# Fitting an antibody to a mixed polar and hydrophobic surface

The site on this aryl-sulfate sulfotransferase from Alphaproteobacteria poses a problem of mixed chemistry. Hydrophobic side chains lie among charges of both signs and exposed backbone groups. A binder has to cover the oily parts while giving polar groups acceptable substitutes for the water it displaces. All structures and outcomes here are computed by a model, and none is measured at the bench.

Target sequence: MIRKHSISLHGHRTSFSLEDAFWQEIRTIADHRQMPIASLIAEIDSNRRPDCNLSSALRLYVLDWLKGTLAS

Starting antibody Fv: VH: EVQLVQSGGDLVQPGGSLRLSCAVSGFTISDYRMTWVRQAPGRGLEWVSLINVDGQANYADSVKGRFTISRDNSKNTLYLQMNSLRVEDTAVYYCARLDYSDYFYEYIAYWGQGTLVTVSS VL: DIQMTQSPSALSASVGDRVTITCQASQDIYKSLNWYQQKPGKAPKLLIYDASSLQTGVPSRFSGGGSGTDFTFTISSLQPEDIATYYCHQAFYYPSTFGQGTKVELK

Modelled complex:
Amino acid sequence: MIRKHSISLHGHRTSFSLEDAFWQEIRTIADHRQMPIASLIAEIDSNRRPDCNLSSALRLYVLDWLKGTLAS
Amino acid sequence: EVQLVQSGGDLVQPGGSLRLSCAVSGFTISDYRMTWVRQAPGRGLEWVSLINVDGQANYADSVKGRFTISRDNSKNTLYLQMNSLRVEDTAVYYCARLDYSDYFYEYIAYWGQGTLVTVSS
Amino acid sequence: DIQMTQSPSALSASVGDRVTITCQASQDIYKSLNWYQQKPGKAPKLLIYDASSLQTGVPSRFSGGGSGTDFTFTISSLQPEDIATYYCHQAFYYPSTFGQGTKVELK
Repeated sequence: MIRKHSISLHGHRTSFSLEDAFWQEIRTIADHRQMPIASLIAEIDSNRRPDCNLSSALRLYVLDWLKGTLAS
Repeated sequence: EVQLVQSGGDLVQPGGSLRLSCAVSGFTISDYRMTWVRQAPGRGLEWVSLINVDGQANYADSVKGRFTISRDNSKNTLYLQMNSLRVEDTAVYYCARLDYSDYFYEYIAYWGQGTLVTVSS
Repeated sequence: DIQMTQSPSALSASVGDRVTITCQASQDIYKSLNWYQQKPGKAPKLLIYDASSLQTGVPSRFSGGGSGTDFTFTISSLQPEDIATYYCHQAFYYPSTFGQGTKVELK
């Protein structure tokens, strides 16, 4: 199931939509990186390409994380 | 309702050890991230440690290698094992539950009553 | 580590006065800023989270504002029971950090 979420970044409210499985992975990654969830989302938002929306950036981050975990 | 009841505070000598306990009720401890925050006499608040839902721990640099946070899910209880205690560890220690807001910012709404640890030569 | 600087360190005010406390973060913490009230011998009590959201059961005379690095906490009309020490708290970066506290006393 896909769900809409919100966070306040750069003085603006930013919305994104994720399937529950991706959301669960984002929470797990934040725990593994020993950082608050909002900080992880802000890091991903800051590093995304300008033409890549936040929802896509989050999904790609999860994909890259899982690929890196399998490679290690 | 939600309660965090602390025990285990004592007077100990430098180099000594002590284990603090925090029995929780009104929620299942393994469903939440838990933390310890301390306050030296007449001083401000200082974060000490947290334990994530998956059991991973994080520590302030000042206690790393000396303190161990843990939990016993069957007893619904959080622990702080303190080894190699120093005079500067003298403080009231609070256990607390970490929560996230709807905007995923972290805050602490539920605190234990605090327990005093005194380390003196 | 993120340094949190509160101003003032102490203040005296009369019942009914507007009290304002400021908190400055050493870098952008967005809205990850909480305010706690602590009375002697008691645990801290959460008043404000997300910079401006009022915790359930907290009187509406308490408010918070700001984002980024500069934050404010206001008591619109000081009551005798508001005599306490107030702490700001950032939780955007670990280790989470607190301001040094502001002691509010009756004049």

Numbering runs sequentially along each chain. Antibody residues carry the label VH or VL, and unlabelled residues belong to the target. Each trial is made on, and compared with, the best design so far, called the incumbent.

## CDR-H2 and the light-chain contacts

Trial 1. What happens with aspartate in place of VH Asn52 and methionine in place of VL Tyr94?

Prediction: The variant is less likely to bind, by the model, and the starting design stays. No reliable pose emerges, so only the old contacts can guide us. VH Asn52 rests against Asp31 and hydrogen-bonds to its backbone, while VL Tyr94 lies along the loop of Gln34, Met35 and Pro36. An acid beside Asp31 could be repelled, and flexible methionine may cover the loop less well than a ring. Either could be responsible.

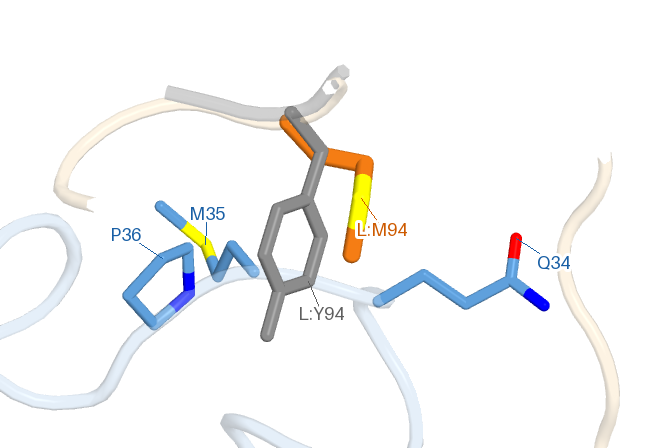
Methionine in place of VL Tyr94 near Gln34, Met35 and Pro36, laid onto the earlier design's pose, with the old side chain gray, the new one orange and target residues blue. Each close-up shows one of several predicted models, with close polar atoms joined by dashes; only those that persist from model to model count as bonds in the text.

Trial 2. How does the design fare with arginine in place of VH Asp54 and histidine in place of VL Tyr30?

Prediction: The pair is computed to be favorable, and both replacements enter the incumbent. VH Asp54 holds a negative charge close to Asp31. Arginine removes that mismatch, lies against Thr28, Asp31 and His32, and hydrogen-bonds to His32. VL His30 keeps the tyrosine's contact with Leu9 and His10 and adds a hydrogen bond to the His10 backbone. Nearby, VH Tyr100 gains contact with Pro36. Both replacements look helpful, but their shares cannot be separated.

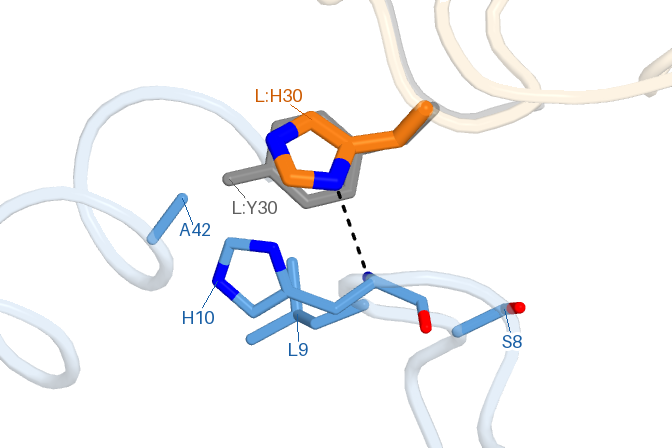
Histidine in place of VL Tyr30, shown with Ser8, Leu9, His10 and Ala42.

## CDR-H3 and CDR-L3

Trial 3. What follows from aspartate in place of VH Tyr103 and tyrosine in place of VL Ala91?

Prediction: This combination is computed to be unfavorable and is dropped. VH Asp103 trades the ring's packing on Ser6 and Ile7 for a salt bridge with Arg13. VL Tyr91, like the alanine, only grazes Pro36. Meanwhile VH Tyr100 loses its contact with Pro36 and its hydrogen bond to the Ile37 backbone, and VH Phe104 leaves Ala38. The added light-chain bulk may disturb CDR-H3, though this trial cannot establish that.

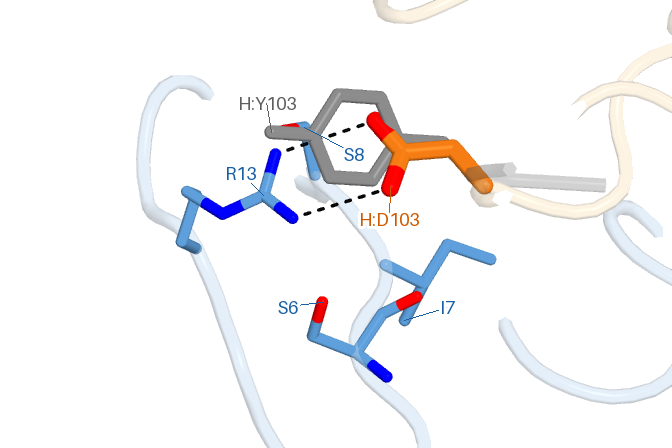
Aspartate in place of VH Tyr103, with Ser6, Ile7, Ser8 and Arg13.

Trial 4. What if there is phenylalanine in place of both VH Tyr100 and VL Tyr94?

Prediction: By the model, the variant is far less likely to bind, so the incumbent stands. Each replacement keeps a ring and removes a hydroxyl. In the incumbent, VH Tyr100 packs against Pro36 and Ile37 and hydrogen-bonds to the Ile37 backbone, and VL Tyr94 covers Gln34 through Pro36. The variant has no dependable pose to show which change matters.

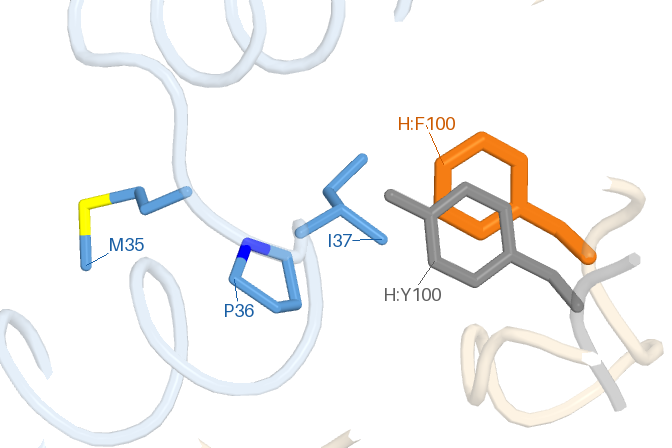
Phenylalanine in place of VH Tyr100, beside Met35, Pro36 and Ile37.

Trial 5. What does phenylalanine in place of VL Tyr94 do alone?

Prediction: It is computed to be strongly unfavorable and is discarded. Again the model cannot place the antibody with confidence. This replacement is enough to produce a large setback, so the previous trial says little about VH position 100. The tyrosine's contacts with Gln34, Met35 and Pro36 are all packing, and they do not explain why its hydroxyl should matter so much.

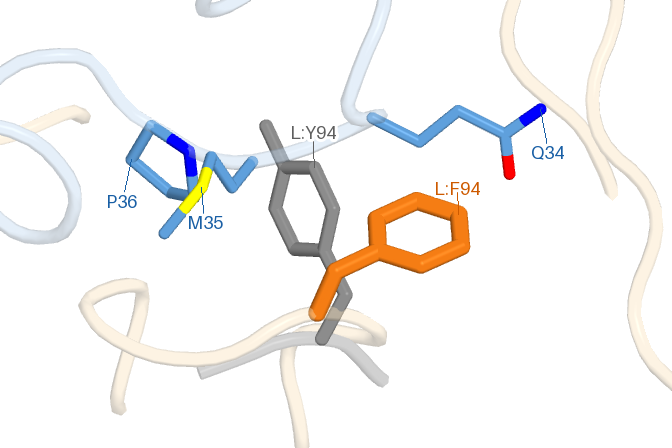
Phenylalanine in place of VL Tyr94, beside Gln34, Met35 and Pro36.

Trial 6. What comes of threonine in place of VH Asp102 and lysine in place of VH Tyr103?

Prediction: The model makes this design less likely to bind, and neither replacement is kept. VH position 102 merely brushes Ser6 with either side chain. VH Lys103 exchanges packing on Ser6 and Ile7 for a hydrogen bond to Ser6, but brings a positive charge near Arg13. VH Gln56 gains contact with Gln34, and VH Phe104 with Ile7 and Phe16, while VL Phe92 loses Ala42. Repulsion from Arg13 plausibly contributes to the outcome.

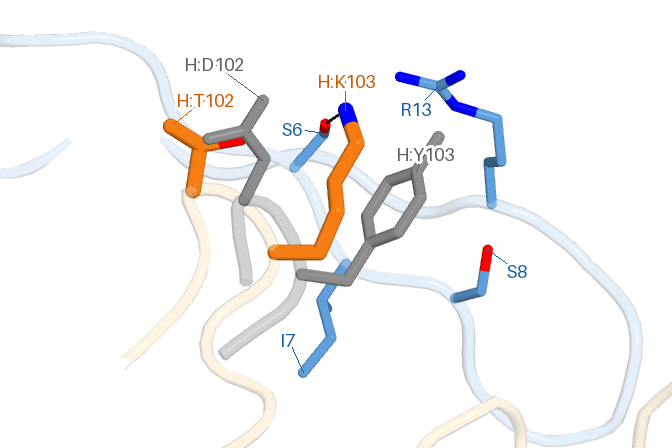
Lysine in place of VH Tyr103 and threonine in place of VH Asp102, with Ser6, Ile7, Ser8 and Arg13.

Trial 7. What is the effect of isoleucine in place of VH Phe104 and proline in place of VH Tyr105?

Prediction: The computed effect is very unfavorable, and the incumbent remains. VH Ile104 keeps the phenylalanine's partners, His5, Trp23, Ile37 and Ala38, and adds Ile7, Phe16 and Ile41. Together with VH Asp102, it also forms backbone hydrogen bonds with Ser6. VH Pro105, however, has no lasting contact, whereas the tyrosine packs on Ser8 and Ala38 and hydrogen-bonds to the Ser8 backbone.

Other contacts shift as well. VH Arg33 gains a salt bridge with Asp31, VH Ala57 loses its backbone bond to Gln34, and VH Tyr100 leaves Pro36 and swaps its Ile37 hydrogen bond for one to Arg27. Proline restricts the backbone and may reshape CDR-H3, although its effect is not isolated. New contacts alone do not guarantee a better design.

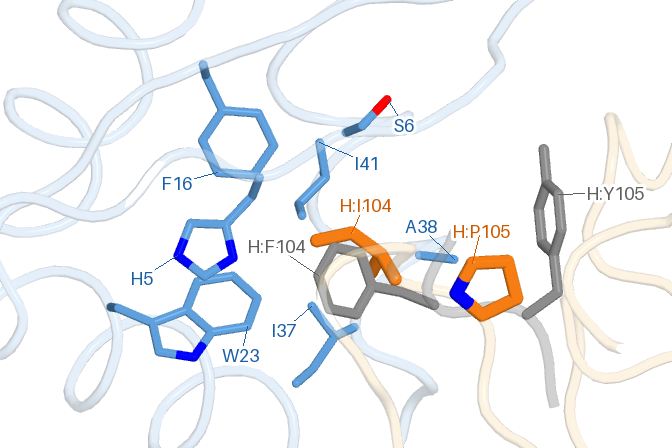
Isoleucine in place of VH Phe104 and proline in place of VH Tyr105, with His5, Ser6, Phe16, Trp23, Ile37, Ala38 and Ile41.

Trial 8. What happens with aspartate in place of VH Tyr103 and glycine in place of VH Ala109?

Prediction: This design is more likely to bind, by the model, and becomes the incumbent with both replacements. Where tyrosine packs on Ser6 and Ile7, VH Asp103 touches Ile7, hydrogen-bonds to Ser8 and forms a salt bridge with Arg13. VH position 109 has no persistent target contact before or after, though glycine could alter the loop's flexibility. Since the same aspartate appears in trial 3, the companion replacement evidently matters, and VL Tyr91 becomes the likelier cause of that setback.

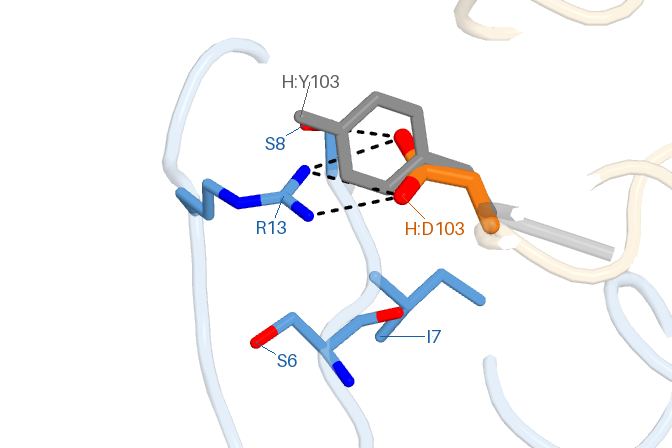
Aspartate in place of VH Tyr103, among Ser6, Ile7, Ser8 and Arg13.

## The target's strands and the loops beside them

Trial 9. What about leucine in place of VH Asp103 and glutamine in place of VL His30?

Prediction: These replacements are computed to be unfavorable together and are set aside. VL Gln30 reproduces the histidine's packing on Leu9 and His10 and its bond to the His10 backbone. VH Leu103 lies against Ser6, Ile7 and Arg13 but cannot supply the salt bridge or the Ser8 hydrogen bond. VH Phe104 also loses Ala38. With the VL position 30 contacts preserved, the missing polar interactions are the more likely explanation.

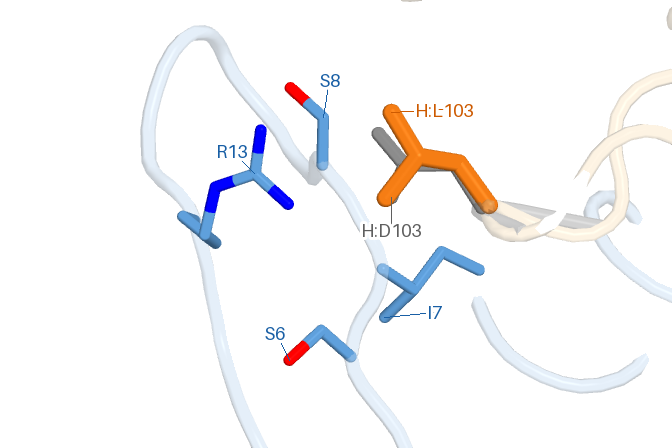
Leucine in place of VH Asp103, with Ser6, Ile7, Ser8 and Arg13.

Trial 10. How does the model treat threonine in place of VL Tyr93 and lysine in place of VL Tyr94?

Prediction: Binding becomes much less likely, by the model, and the incumbent is unchanged. VL position 93 only skims Ser39 either way. VL Lys94 gives up the packing along Gln34, Met35 and Pro36 and scarcely reaches the target's Arg33 and Gln34. VL Phe92 loses Ala38, while VH Tyr105 picks up Ile7 and VH Glu106 picks up Pro36. Uncovering the loop probably contributes, since a flexible, charged chain is a poor substitute for a flat ring.

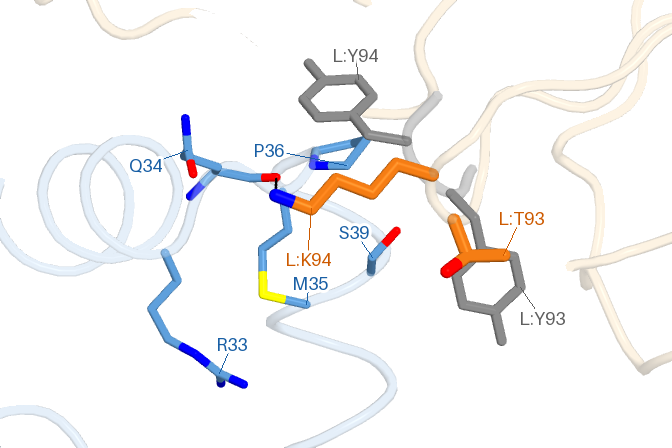
Lysine in place of VL Tyr94 and threonine in place of VL Tyr93, with the target's Arg33, Gln34, Met35, Pro36 and Ser39.

Trial 11. What results from tyrosine in place of VL Phe92 and tryptophan in place of VL Tyr94?

Prediction: The pair is computed to be highly unfavorable and is not carried forward. In the incumbent, VL Phe92 sits against Ala38, Ser39 and Ala42, with a backbone hydrogen bond to Ser39, and VL Tyr94 covers the adjoining loop. Both replacements enlarge a side chain and might crowd this surface, but no trustworthy pose is available to check.

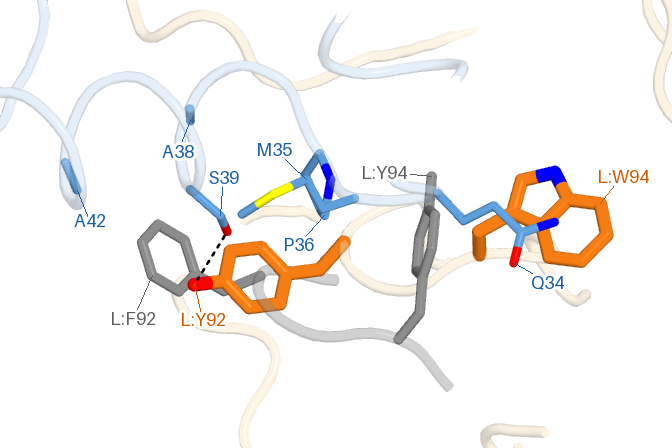
Tyrosine in place of VL Phe92 and tryptophan in place of VL Tyr94, with Gln34, Met35, Pro36, Ala38, Ser39 and Ala42.

## The Arg27 helix and the loop that follows it

Trial 12. What happens with tryptophan in place of VH Arg33 and phenylalanine in place of VH Tyr100?

Prediction: The variant is far less likely to bind, by the model, and is dropped. Its pose is uncertain. VH Arg33 makes only marginal contact with Asp31, but tryptophan removes its charge and introduces a bulky ring. VH Phe100 lacks the hydroxyl for bonding to the Ile37 backbone. Neither change can be singled out.

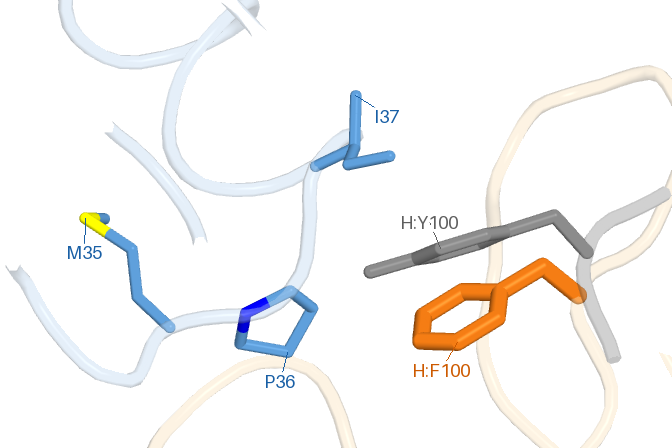
Phenylalanine in place of VH Tyr100, shown with Met35, Pro36 and Ile37.

Trial 13. What does threonine in place of VH Ala57 do?

Prediction: The replacement is computed to be roughly neutral, and the incumbent keeps alanine. Both residues hydrogen-bond to Gln34 through their own backbone, which probably explains why the side chain makes little difference.

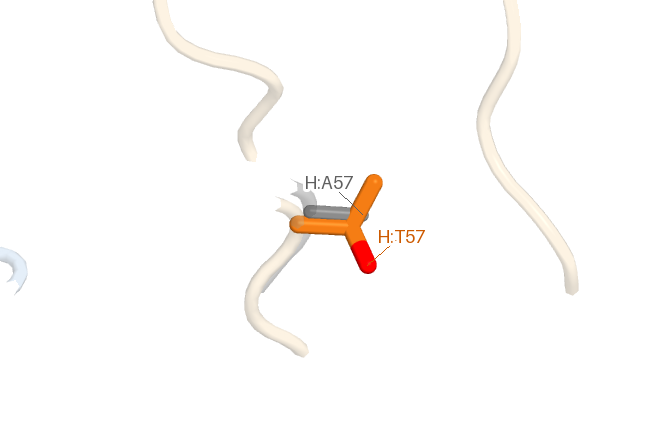
Threonine in place of VH Ala57, with no target residue close enough to be drawn.

Trial 14. What does glutamate in place of VH Tyr100 do?

Prediction: Glutamate is computed to be favorable and joins the incumbent. The packing on Pro36 and Ile37 and the bond to the Ile37 backbone give way to a salt bridge with Arg27. VH Arg54 gains a hydrogen bond to Thr28 and a salt bridge with Asp31, and VH Glu106 meets Pro36. VH Phe104 loses its packing and backbone bond with Ala38. This single replacement shows that the tyrosine's contacts are dispensable in the model, apparently because the new charge pairing more than compensates.

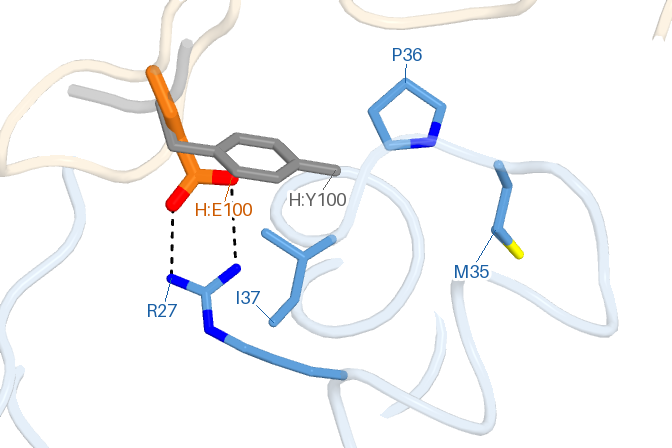
Glutamate in place of VH Tyr100, with Arg27, Met35, Pro36 and Ile37.

Trial 15. What does serine in place of VL Tyr94 do?

Prediction: With serine, the antibody is less likely to bind, by the model, so tyrosine stays. Serine hydrogen-bonds to the Gln34 backbone but loses the packing across Gln34, Met35 and Pro36. Taken with the phenylalanine result, this suggests that neither a ring nor a hydroxyl suffices alone.

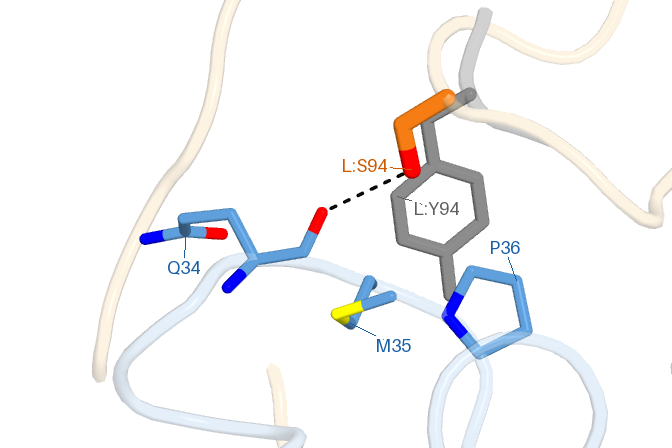
Serine in place of VL Tyr94, beside Gln34, Met35 and Pro36.

## The whole interface

The best design comes from trial 14 and carries VH Arg54, VH Glu100, VH Asp103, VH Gly109 and VL His30. It has a confidently modelled interface and is far more likely to bind than the starting design, by the model.

Final sequence: VH: EVQLVQSGGDLVQPGGSLRLSCAVSGFTISDYRMTWVRQAPGRGLEWVSLINVRGQANYADSVKGRFTISRDNSKNTLYLQMNSLRVEDTAVYYCARLDESDDFYEYIGYWGQGTLVTVSS VL: DIQMTQSPSALSASVGDRVTITCQASQDIHKSLNWYQQKPGKAPKLLIYDASSLQTGVPSRFSGGGSGTDFTFTISSLQPEDIATYYCHQAFYYPSTFGQGTKVELK

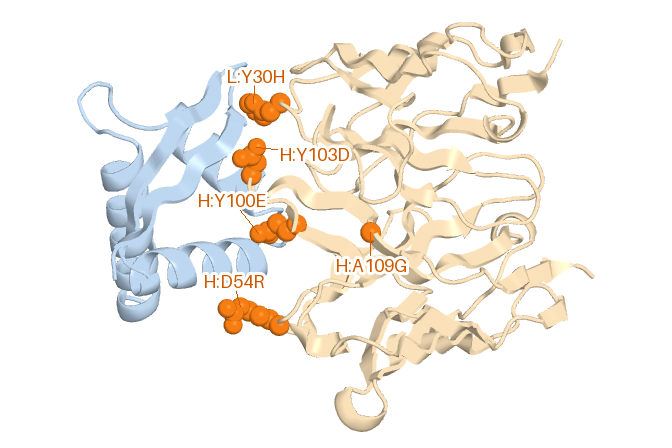
The final complex, with the target pale blue, the binder pale orange and the side chains that differ from the start as orange spheres.

The predictions favor complementary charges around an aromatic core. The target's Arg27 suits an acid at VH position 100, Arg13 suits an acid at VH position 103, and Asp31 suits arginine at VH position 54. Only the first is tested alone. VH Arg33 remains near Arg27, a like-charge pairing left unresolved.

In the core, the predictions favor keeping VH Phe104 against His5, Trp23 and Ile37, VH Tyr105 against Ala38 and the Ser8 backbone, and VL Phe92 against Ala38, Ser39 and Ala42, though each is changed only in a pair. The clearest preference is for tyrosine at VL position 94, where every variant tried does worse. At the edges, VL His30 and VH Asn52 hydrogen-bond to the target's backbone, VH Gln56 bonds to His32, and VH position 57 accepts alanine or threonine.

Above all, the predictions argue against replacing VL Tyr94. More tentatively, they argue against like charges beside Asp31 or Arg13, added bulk at VL position 91 and proline at VH position 105.